Side-chain swaps in a minibinder against archaemetzincin

The target, archaemetzincin: MIINLLPVGKISSELIEEIANFIQERITVDVKIKDKLTLGVKMDETRGQYNAIHILEILLNFFEPDKLLGVCDVDIFVPGMNFVFGVVNGIGGEVGIVSITRLRQEFYGLPQDLEIFKSRVRKEVLHELGHLIGLSHCPDPSCVMHFSNSLMDTDYKKDELCDICNEKMKQILKYLY

The starting binder: MITLEDAVDMVRDAVENGEVSVETFEKIAERVKEDLSKEEQKEFNRRMSDILGFNSQPGFFDDQ

Structure prediction before any mutation:
Amino acid sequence: MIINLLPVGKISSELIEEIANFIQERITVDVKIKDKLTLGVKMDETRGQYNAIHILEILLNFFEPDKLLGVCDVDIFVPGMNFVFGVVNGIGGEVGIVSITRLRQEFYGLPQDLEIFKSRVRKEVLHELGHLIGLSHCPDPSCVMHFSNSLMDTDYKKDELCDICNEKMKQILKYLY
Amino acid sequence: MITLEDAVDMVRDAVENGEVSVETFEKIAERVKEDLSKEEQKEFNRRMSDILGFNSQPGFFDDQ
């Protein structure tokens, strides 16, 4: 399986490379870092956020097999929500987007902590990739596939699949690829 | 007036039909806000997170 990792808008190339290395360390896939996509969607001015469904529509137009995961540093929402950390176009789908903006301590008026930030990025990226590959939410609160209601839930869980989810992942990858 | 299951089915149908679009999801969100109780909106949000694979969201429609 090839994961196309797409920088969306202004985002650190060093962070993108770290994400690519992390993905290949955790799951048996090939990662291709794509050329940056300039975000051409209009910001919702009242929210100061971008509609993540609009971003997914755009990513579908740029889709390359087998999966496309965008990473952006702008705040995103889904209609009817205050915000989301990431979203995919369906379990086992083609495209997803992760926003790193709210993963920073600074977003909440707290002192910078790069280790907490990078840990959260790894967890959110692996969570959305798990969905794209075909995993559902896991009831184990320490599994990266566990649903997070807050950053506290994200900080509690590991940047790893539990044994059950890891075995499911291996079977999906073996069957499809 | 739609039910919780109607709203969930609308999201699932949009995904299955390749209609994950701003227009479709704005219509669904408006119906949910208008027709569902706050408790049903929380459950819709959870069900939607299972379908669209999103993480962490402060209360659905709580930004109002």
């Amino acid at each position: 399986m090839i994961i196309n990792l797409l920088p969306v808008g202004k985002i650190s190339s060093e962070l993108i490379e770290e994400i690519a290395n992390f993905i290949q360390e955790r799951i048996t896939v090939d990662v291709k870092i794509k050329d940056k996509l300039t975000l051409g969607v209009k910001m919702d001015e009242t929210r100061g956020q971008y509609n993540a469904i609009h971003i997914l529509e755009i990513l579908l137009n740029f889709f390359e097999p087998d999966k496309l995961l965008g990473v952006c540093d702008v705040d995103i929402f889904v209609p009817g929500m205050n915000f989301v950390f990431g979203v995919v176009n369906g379990i086992g789908g083609e495209v997803g987007i992760v926003s790193i903006t709210r993963l920073r301590q600074e977003f909440y008026g707290l002192p910078q902590d790069l280790e907490i930030f990078k840990s959260r990025v790894r967890k959110e990226v692996l969570h959305e990739l798990g969905h794209l590959i075909g995993l559902s939410h896991c009831p184990d609160p320490s599994c990266v596939m566990h649903f997070s209601n807050s950053l506290m839930d994200t900080d509690y869980k590991k940047d790893e699949l539990c044994d059950i989810c890891n075995e499911k992942m291996k079977q999906i990858l073996k069957y499809l690829y | 007036m739609i039910t919780l299951e109607d709203a969930v089915d609308m999201v699932r149908d949009a995904v299955e039909n390749g209609e994950v679009s701003v227009e479709t999801f704005e219509k669904i969100a408006e119906r949910v806000k208008e027709d569902l109780s706050k408790e049903e909106q929380k459950e819709f949000n959870r069900r939607m997170s299972d379908i669209l694979g999103f993480n962490s969201q402060p209360g659905f429609f709580d930004d109002q």

Every structure and outcome described here came from a computed prediction of the interface, not from a laboratory measurement.

The first mutant put phenylalanine in place of binder Leu52 and histidine in place of Asn55. Made in the starting design, these swaps were predicted to impair binding. Leu52, in helix 3, had formed a backbone hydrogen bond with target Val88. Asn55, in the binder's strand, had nestled among target Phe85, Glu124, His127 and Ser148, hydrogen bonding to Glu124 and the Ser148 backbone. The mutant could not be placed reliably. Either ring may have crowded its site, and both swaps were dropped.

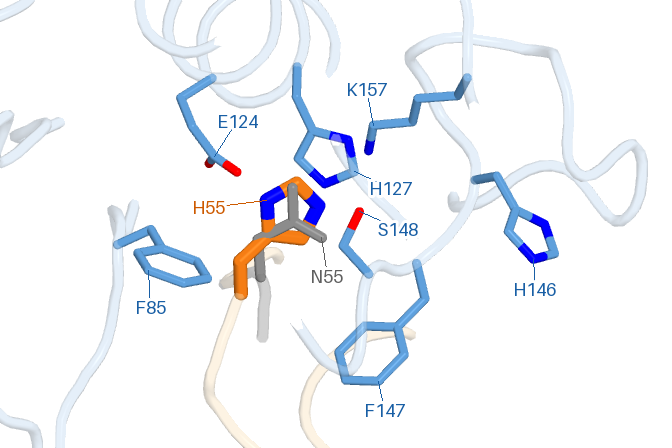
Histidine in place of binder Asn55, with the old side chain gray, the new one orange and target residues, including Phe85, Glu124, His127 and Ser148, blue. Dashes in these pictures mark polar contacts in a single prediction; the text goes by what most predictions agree on, which may be fewer bonds.

Isoleucine in place of binder Glu26 with tryptophan in place of Gln57 produced looser predicted binding than the starting design. Glu26, in helix 2, had rested against target Pro79, while Gln57, in the strand, had only grazed target Met81, Phe83 and Asn149. No dependable arrangement emerged, so this mutant could not separate the lost charge from the added bulk. Neither swap was kept.

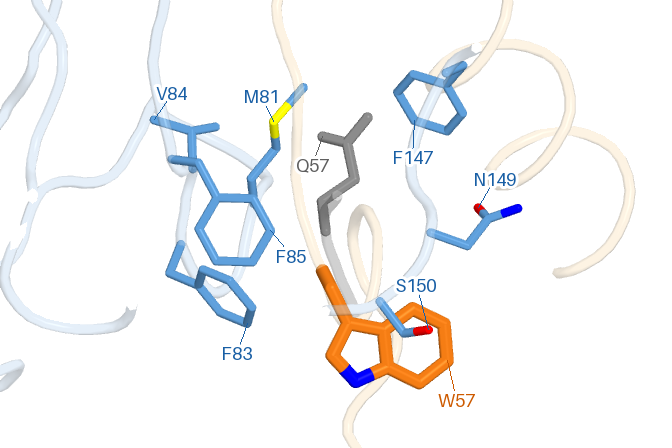
Tryptophan in place of binder Gln57, near target Met81, Phe83 and Asn149.

With glycine in place of binder Ile51 and isoleucine in place of Phe54, computed affinity weakened greatly. Ile51, in helix 3, had brushed target Gly90 and Ile91, and Phe54, in the strand, had lain against target Met81, Val84 and Val87. The new contacts were uncertain. Glycine may have loosened the helix, or branched isoleucine may have fitted the hydrophobic patch poorly. The starting design stayed.

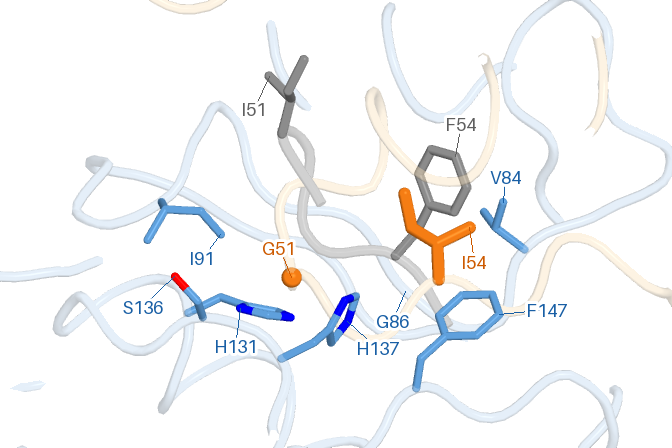
Glycine in place of binder Ile51 and isoleucine in place of Phe54, laid onto the earlier design's pose near target Val84, Ile91, His131 and His137.

Introduced into the starting design, aspartate in place of binder Glu26 and lysine in place of Gly53 impaired modelled binding. Aspartate kept the charge but shortened the side chain that had reached target Pro79. Gly53, in the loop before the strand, had lain close to target Gly86, Val87, Val88, Ile91, Glu128 and His131, where a long lysine may have lacked room. No trustworthy complex was available to confirm this, and the pair was discarded.

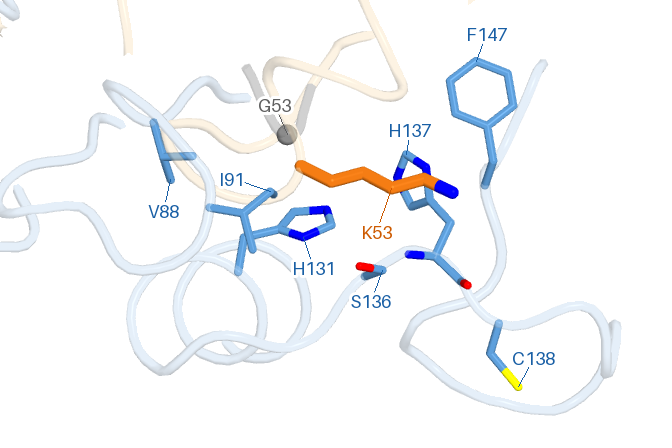
Lysine in place of binder Gly53, laid onto the earlier design's pose near target Val88, Ile91, His131 and His137.

Isoleucine in place of binder Glu26, on its own, produced far looser predicted binding than the starting design. Glutamate had touched target Pro79, but the mutant found no convincing position. A nonpolar neighbour was evidently not reason enough for a nonpolar side chain. This swap could also have accounted for the earlier loss with tryptophan at position 57. Glu26 was retained.

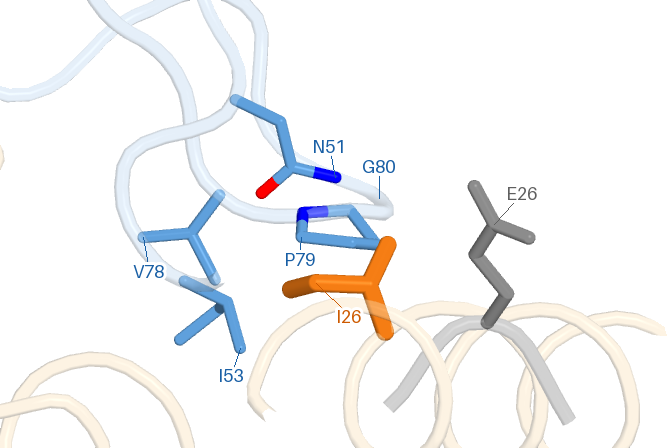
Isoleucine in place of binder Glu26, laid onto the earlier design's pose near target Asn51, Ile53 and Pro79.

With serine in place of binder Asn45, predicted affinity improved. Both residues leaned on target Met81 from helix 3, while contact with target Asn82 passed from binder Asp63 to Asp62. The smaller side chain may have fitted more easily, though these changes did not clearly explain the gain. The Ser45 mutant became the best design so far.

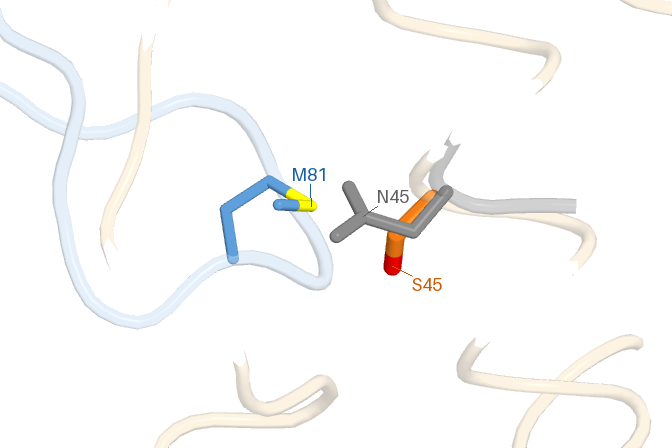
Serine in place of binder Asn45, beside target Met81.

Swapped into the best design so far, tyrosines in place of binder Ser45 and Leu52 were predicted to impair binding severely. Serine had touched target Met81, and the leucine backbone had bonded to target Val88, whereas the mutant had no well-defined placement. Two large rings may have held helix 3 away from the target, but neither could be blamed alone. Both were dropped.

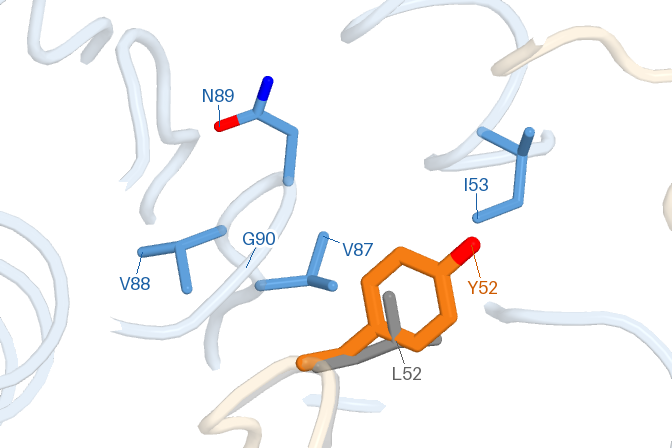
Tyrosine in place of binder Leu52, near target Ile53, Val87, Val88 and Asn89.

Lysine in place of binder Gln57 produced predicted binding roughly equivalent to that of the best design so far. Lysine preserved the contact with target Phe83 and added a backbone hydrogen bond to target Asn149. Elsewhere, binder Phe25, Met48 and Asp62 lost touch with target Pro79, Met81 and Asn82, respectively. Either flexible side chain seemed able to lie along the aromatic ring, and the gains and losses may have cancelled. Gln57 stayed.

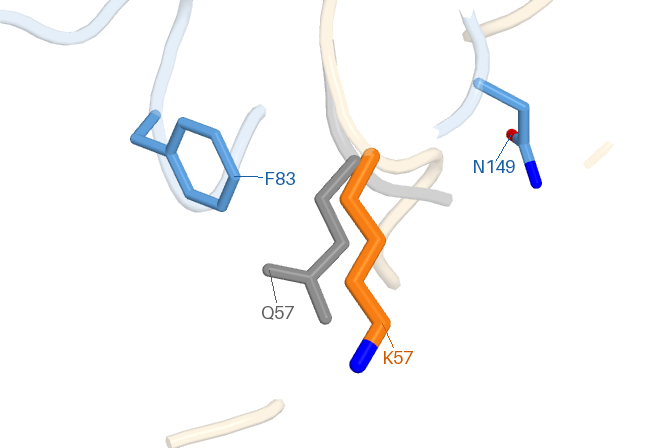
Lysine in place of binder Gln57, beside target Phe83 and Asn149.

With tryptophan in place of binder Ile51, expected affinity fell sharply. Isoleucine had made only glancing contact with target Gly90 and Ile91, and the mutant could not be positioned with any certainty. Light contact apparently did not mean that there was space to fill beside this target loop. Ile51 was kept.

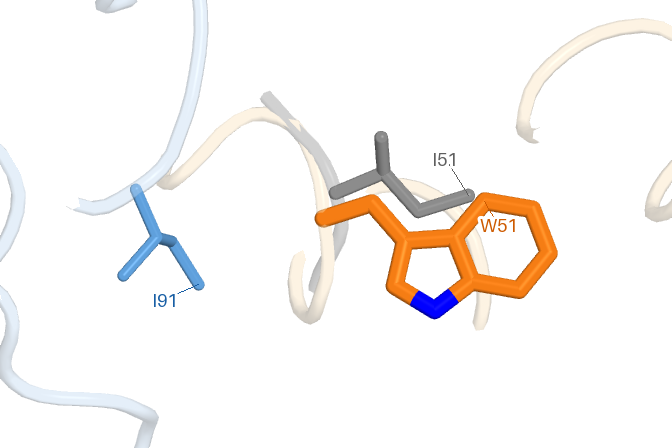
Tryptophan in place of binder Ile51, beside target Ile91.

Made alone in the best design so far, the swap to phenylalanine in place of binder Leu52 greatly impaired computed binding. Leucine had bonded to target Val88 through its backbone, and no reliable complex emerged without it. Since phenylalanine offers the same backbone groups, side-chain shape was the likelier cause. That reading also fitted the two earlier mutants with a ring here, and Leu52 remained.

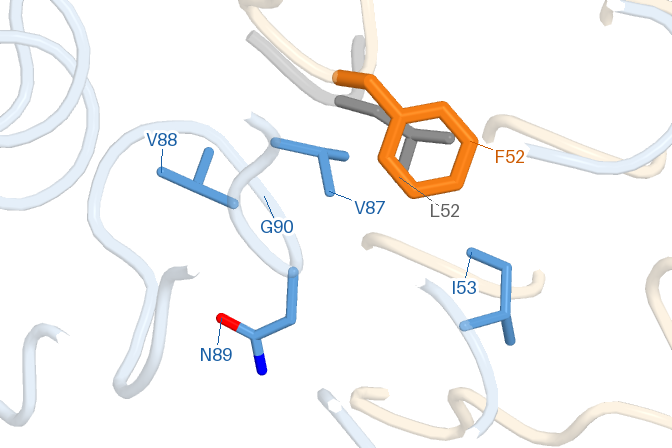
Phenylalanine in place of binder Leu52, near target Ile53, Val87, Val88 and Gly90.

Methionine in place of binder Val22 with leucine in place of Gly53 produced much looser modelled binding than the best design so far. Val22, in helix 2, had sat against target Ile53 and His54, while Gly53 had skimmed the target's Gly86 to Val88 strand and the helix bearing Glu128 and His131. The mutant's placement was unresolved. Crowding at binder position 53 was again plausible, although methionine may have contributed. Neither swap was carried forward.

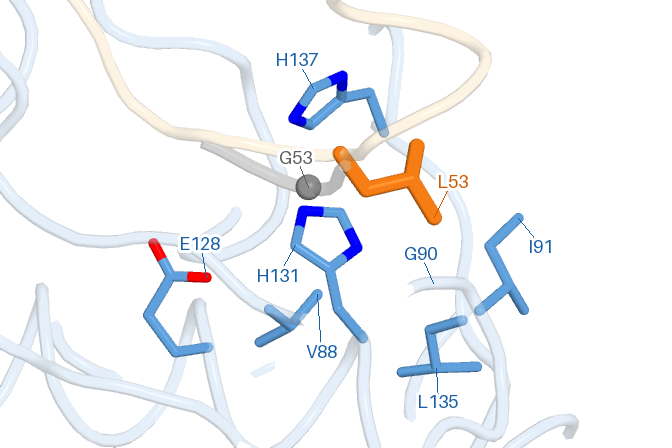
Leucine in place of binder Gly53, near target Val88, Ile91, Glu128 and His131.

With isoleucine in place of binder Phe25 and glycine in place of Ser56, predicted affinity rose greatly. Ile25, in helix 2, covered target Ile53 and Pro79 as phenylalanine had. Gly56, in the strand, gave up contact with target Val84 but kept the backbone hydrogen bond to target Ser148. Elsewhere, binder Val15 reached target Gly90, Glu26 hydrogen bonded to target Asn51, and Ser45 bonded to the backbone of target Gly80. Binder Ser45 and Met48 left target Met81, and Leu52 lost its bond to target Val88. Smaller side chains may have let the binder settle differently, though the credit could not be divided. This mutant became the best design so far.

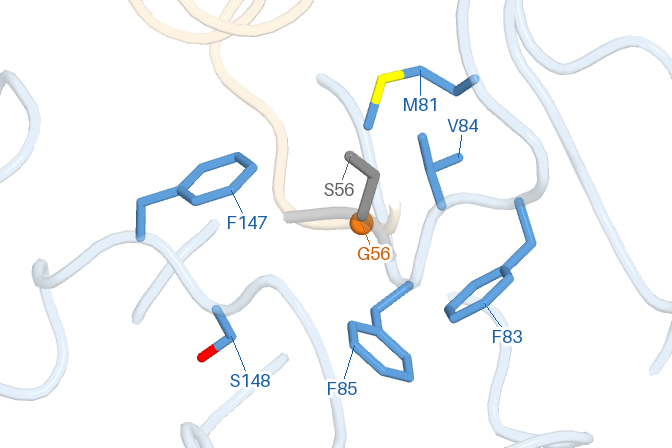
Glycine in place of binder Ser56, near target Phe83, Val84, Phe85 and Ser148.

Added to that design, tyrosine in place of binder Arg46 and alanine in place of Phe54 were predicted to boost binding. Arg46, in helix 3, had made no lasting contact, whereas tyrosine met target Phe147, a suitable aromatic partner. Ala54 gave up target Val78, Met81 and Val84 but still touched target Val87 and hydrogen bonded through its backbone to target His137. Binder Met48 now reached target Gly80 and Met81, perhaps using the vacated space, and Pro58 moved from target Met81 to Phe147. Binder Ile51 lost a backbone bond to target Ile91, and Asn55 its packing against target Phe85. Neither swap was tested alone, and both entered the best design so far.

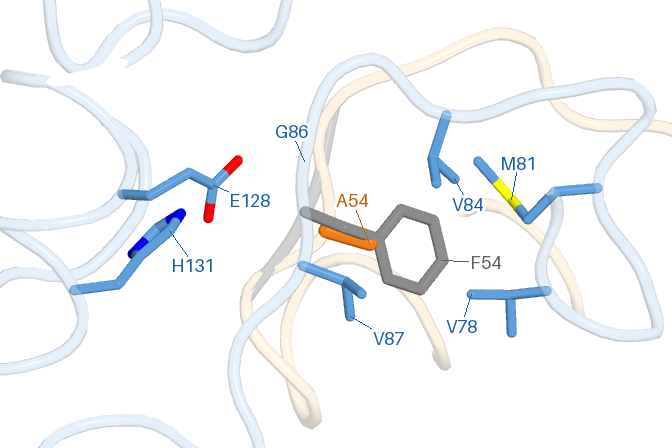
Alanine in place of binder Phe54, near target Val78, Met81, Val84 and Val87.

Tryptophan in place of binder Val20 with tyrosine in place of Gly53 produced far looser predicted binding than that design. Val20, in a loop, had contacted target Ile53 and Asn89, and Gly53 had by now formed a backbone hydrogen bond with target Val88. The mutant gave no credible arrangement. As with lysine and leucine, a side chain at binder position 53 may have blocked a close approach, but each had come with a second swap. The pair was dropped.

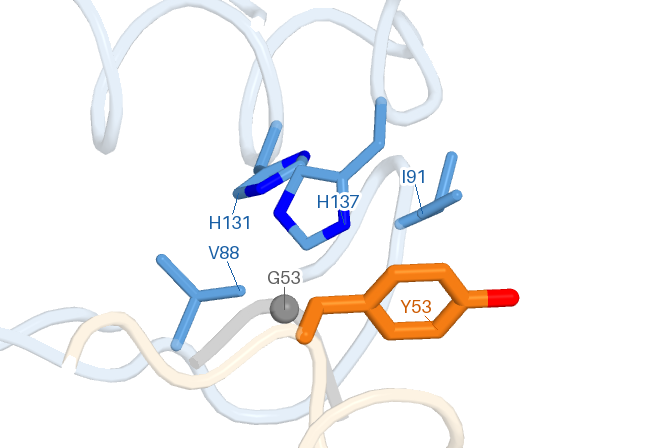
Tyrosine in place of binder Gly53, near target Val88, Ile91, His131 and His137.

With methionine in place of binder Glu26 and leucine in place of Ser45, computed affinity weakened greatly. Glu26 had hydrogen bonded to target Asn51, and Ser45 to the backbone of target Gly80. Their replacements merely rested on target Pro79 and Gly80, respectively. Binder Ala29 also lost target Pro79, and Met48 lost target Val78 and Gly80, although Pro58 regained target Met81. Nonpolar contact seemed a poor substitute for the hydrogen bonds, and neither swap was kept.

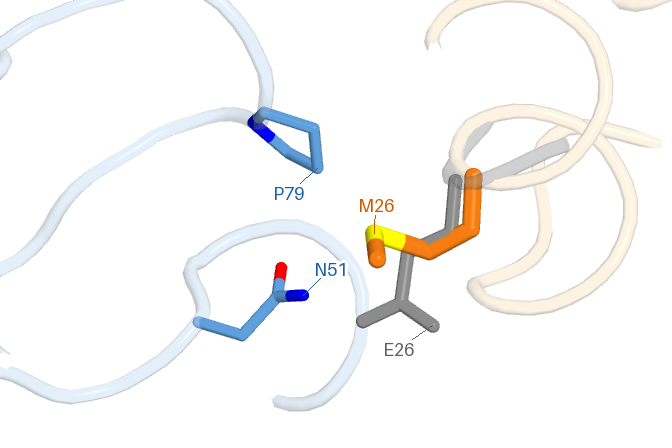
Methionine in place of binder Glu26, beside target Asn51 and Pro79.

The best design overall carried Ile25, Ser45, Tyr46, Ala54 and Gly56. Its interface was modelled with confidence, and it was predicted to bind far better than the starting design.

Its sequence: MITLEDAVDMVRDAVENGEVSVETIEKIAERVKEDLSKEEQKEFSYRMSDILGANGQPGFFDDQ

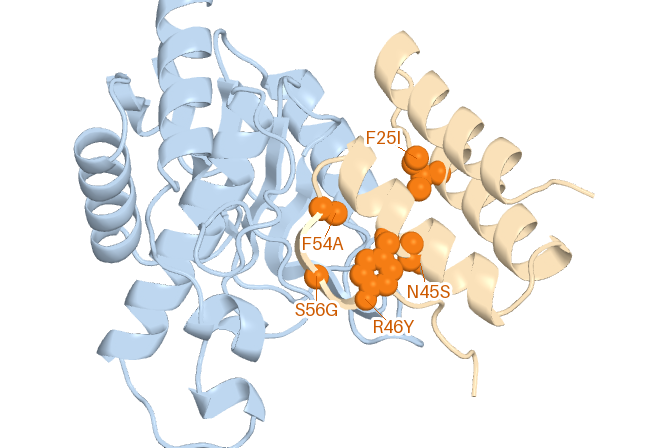
The whole final complex, with the target pale blue, the binder pale orange and the side chains that differ from the start as orange spheres.

The predictions favored a binder whose residues 52 to 59 ran closely along the target, held largely by backbone hydrogen bonds, with polar Asn55 bonding to target Glu124 and Ser148. Within that binder stretch they favored leucine at 52 and small residues at 53, 54 and 56, although the evidence for smallness came from paired swaps. Position 57 accepted glutamine or lysine. Aliphatic binder residues at 20, 22 and 25 covered target Ile53, while Glu26 and Ser45 supplied hydrogen bonds to target Asn51 and Gly80. From helix 3, Tyr46 met target Phe147, Met48 lay on target Val78 and Met81, and Asp50 bonded to target His137. The clearest things to avoid in the binder were isoleucine at 26, tryptophan at 51 and an aromatic ring at 52. Paired swaps also argued against replacing Gly53 or putting a bulky residue at 45.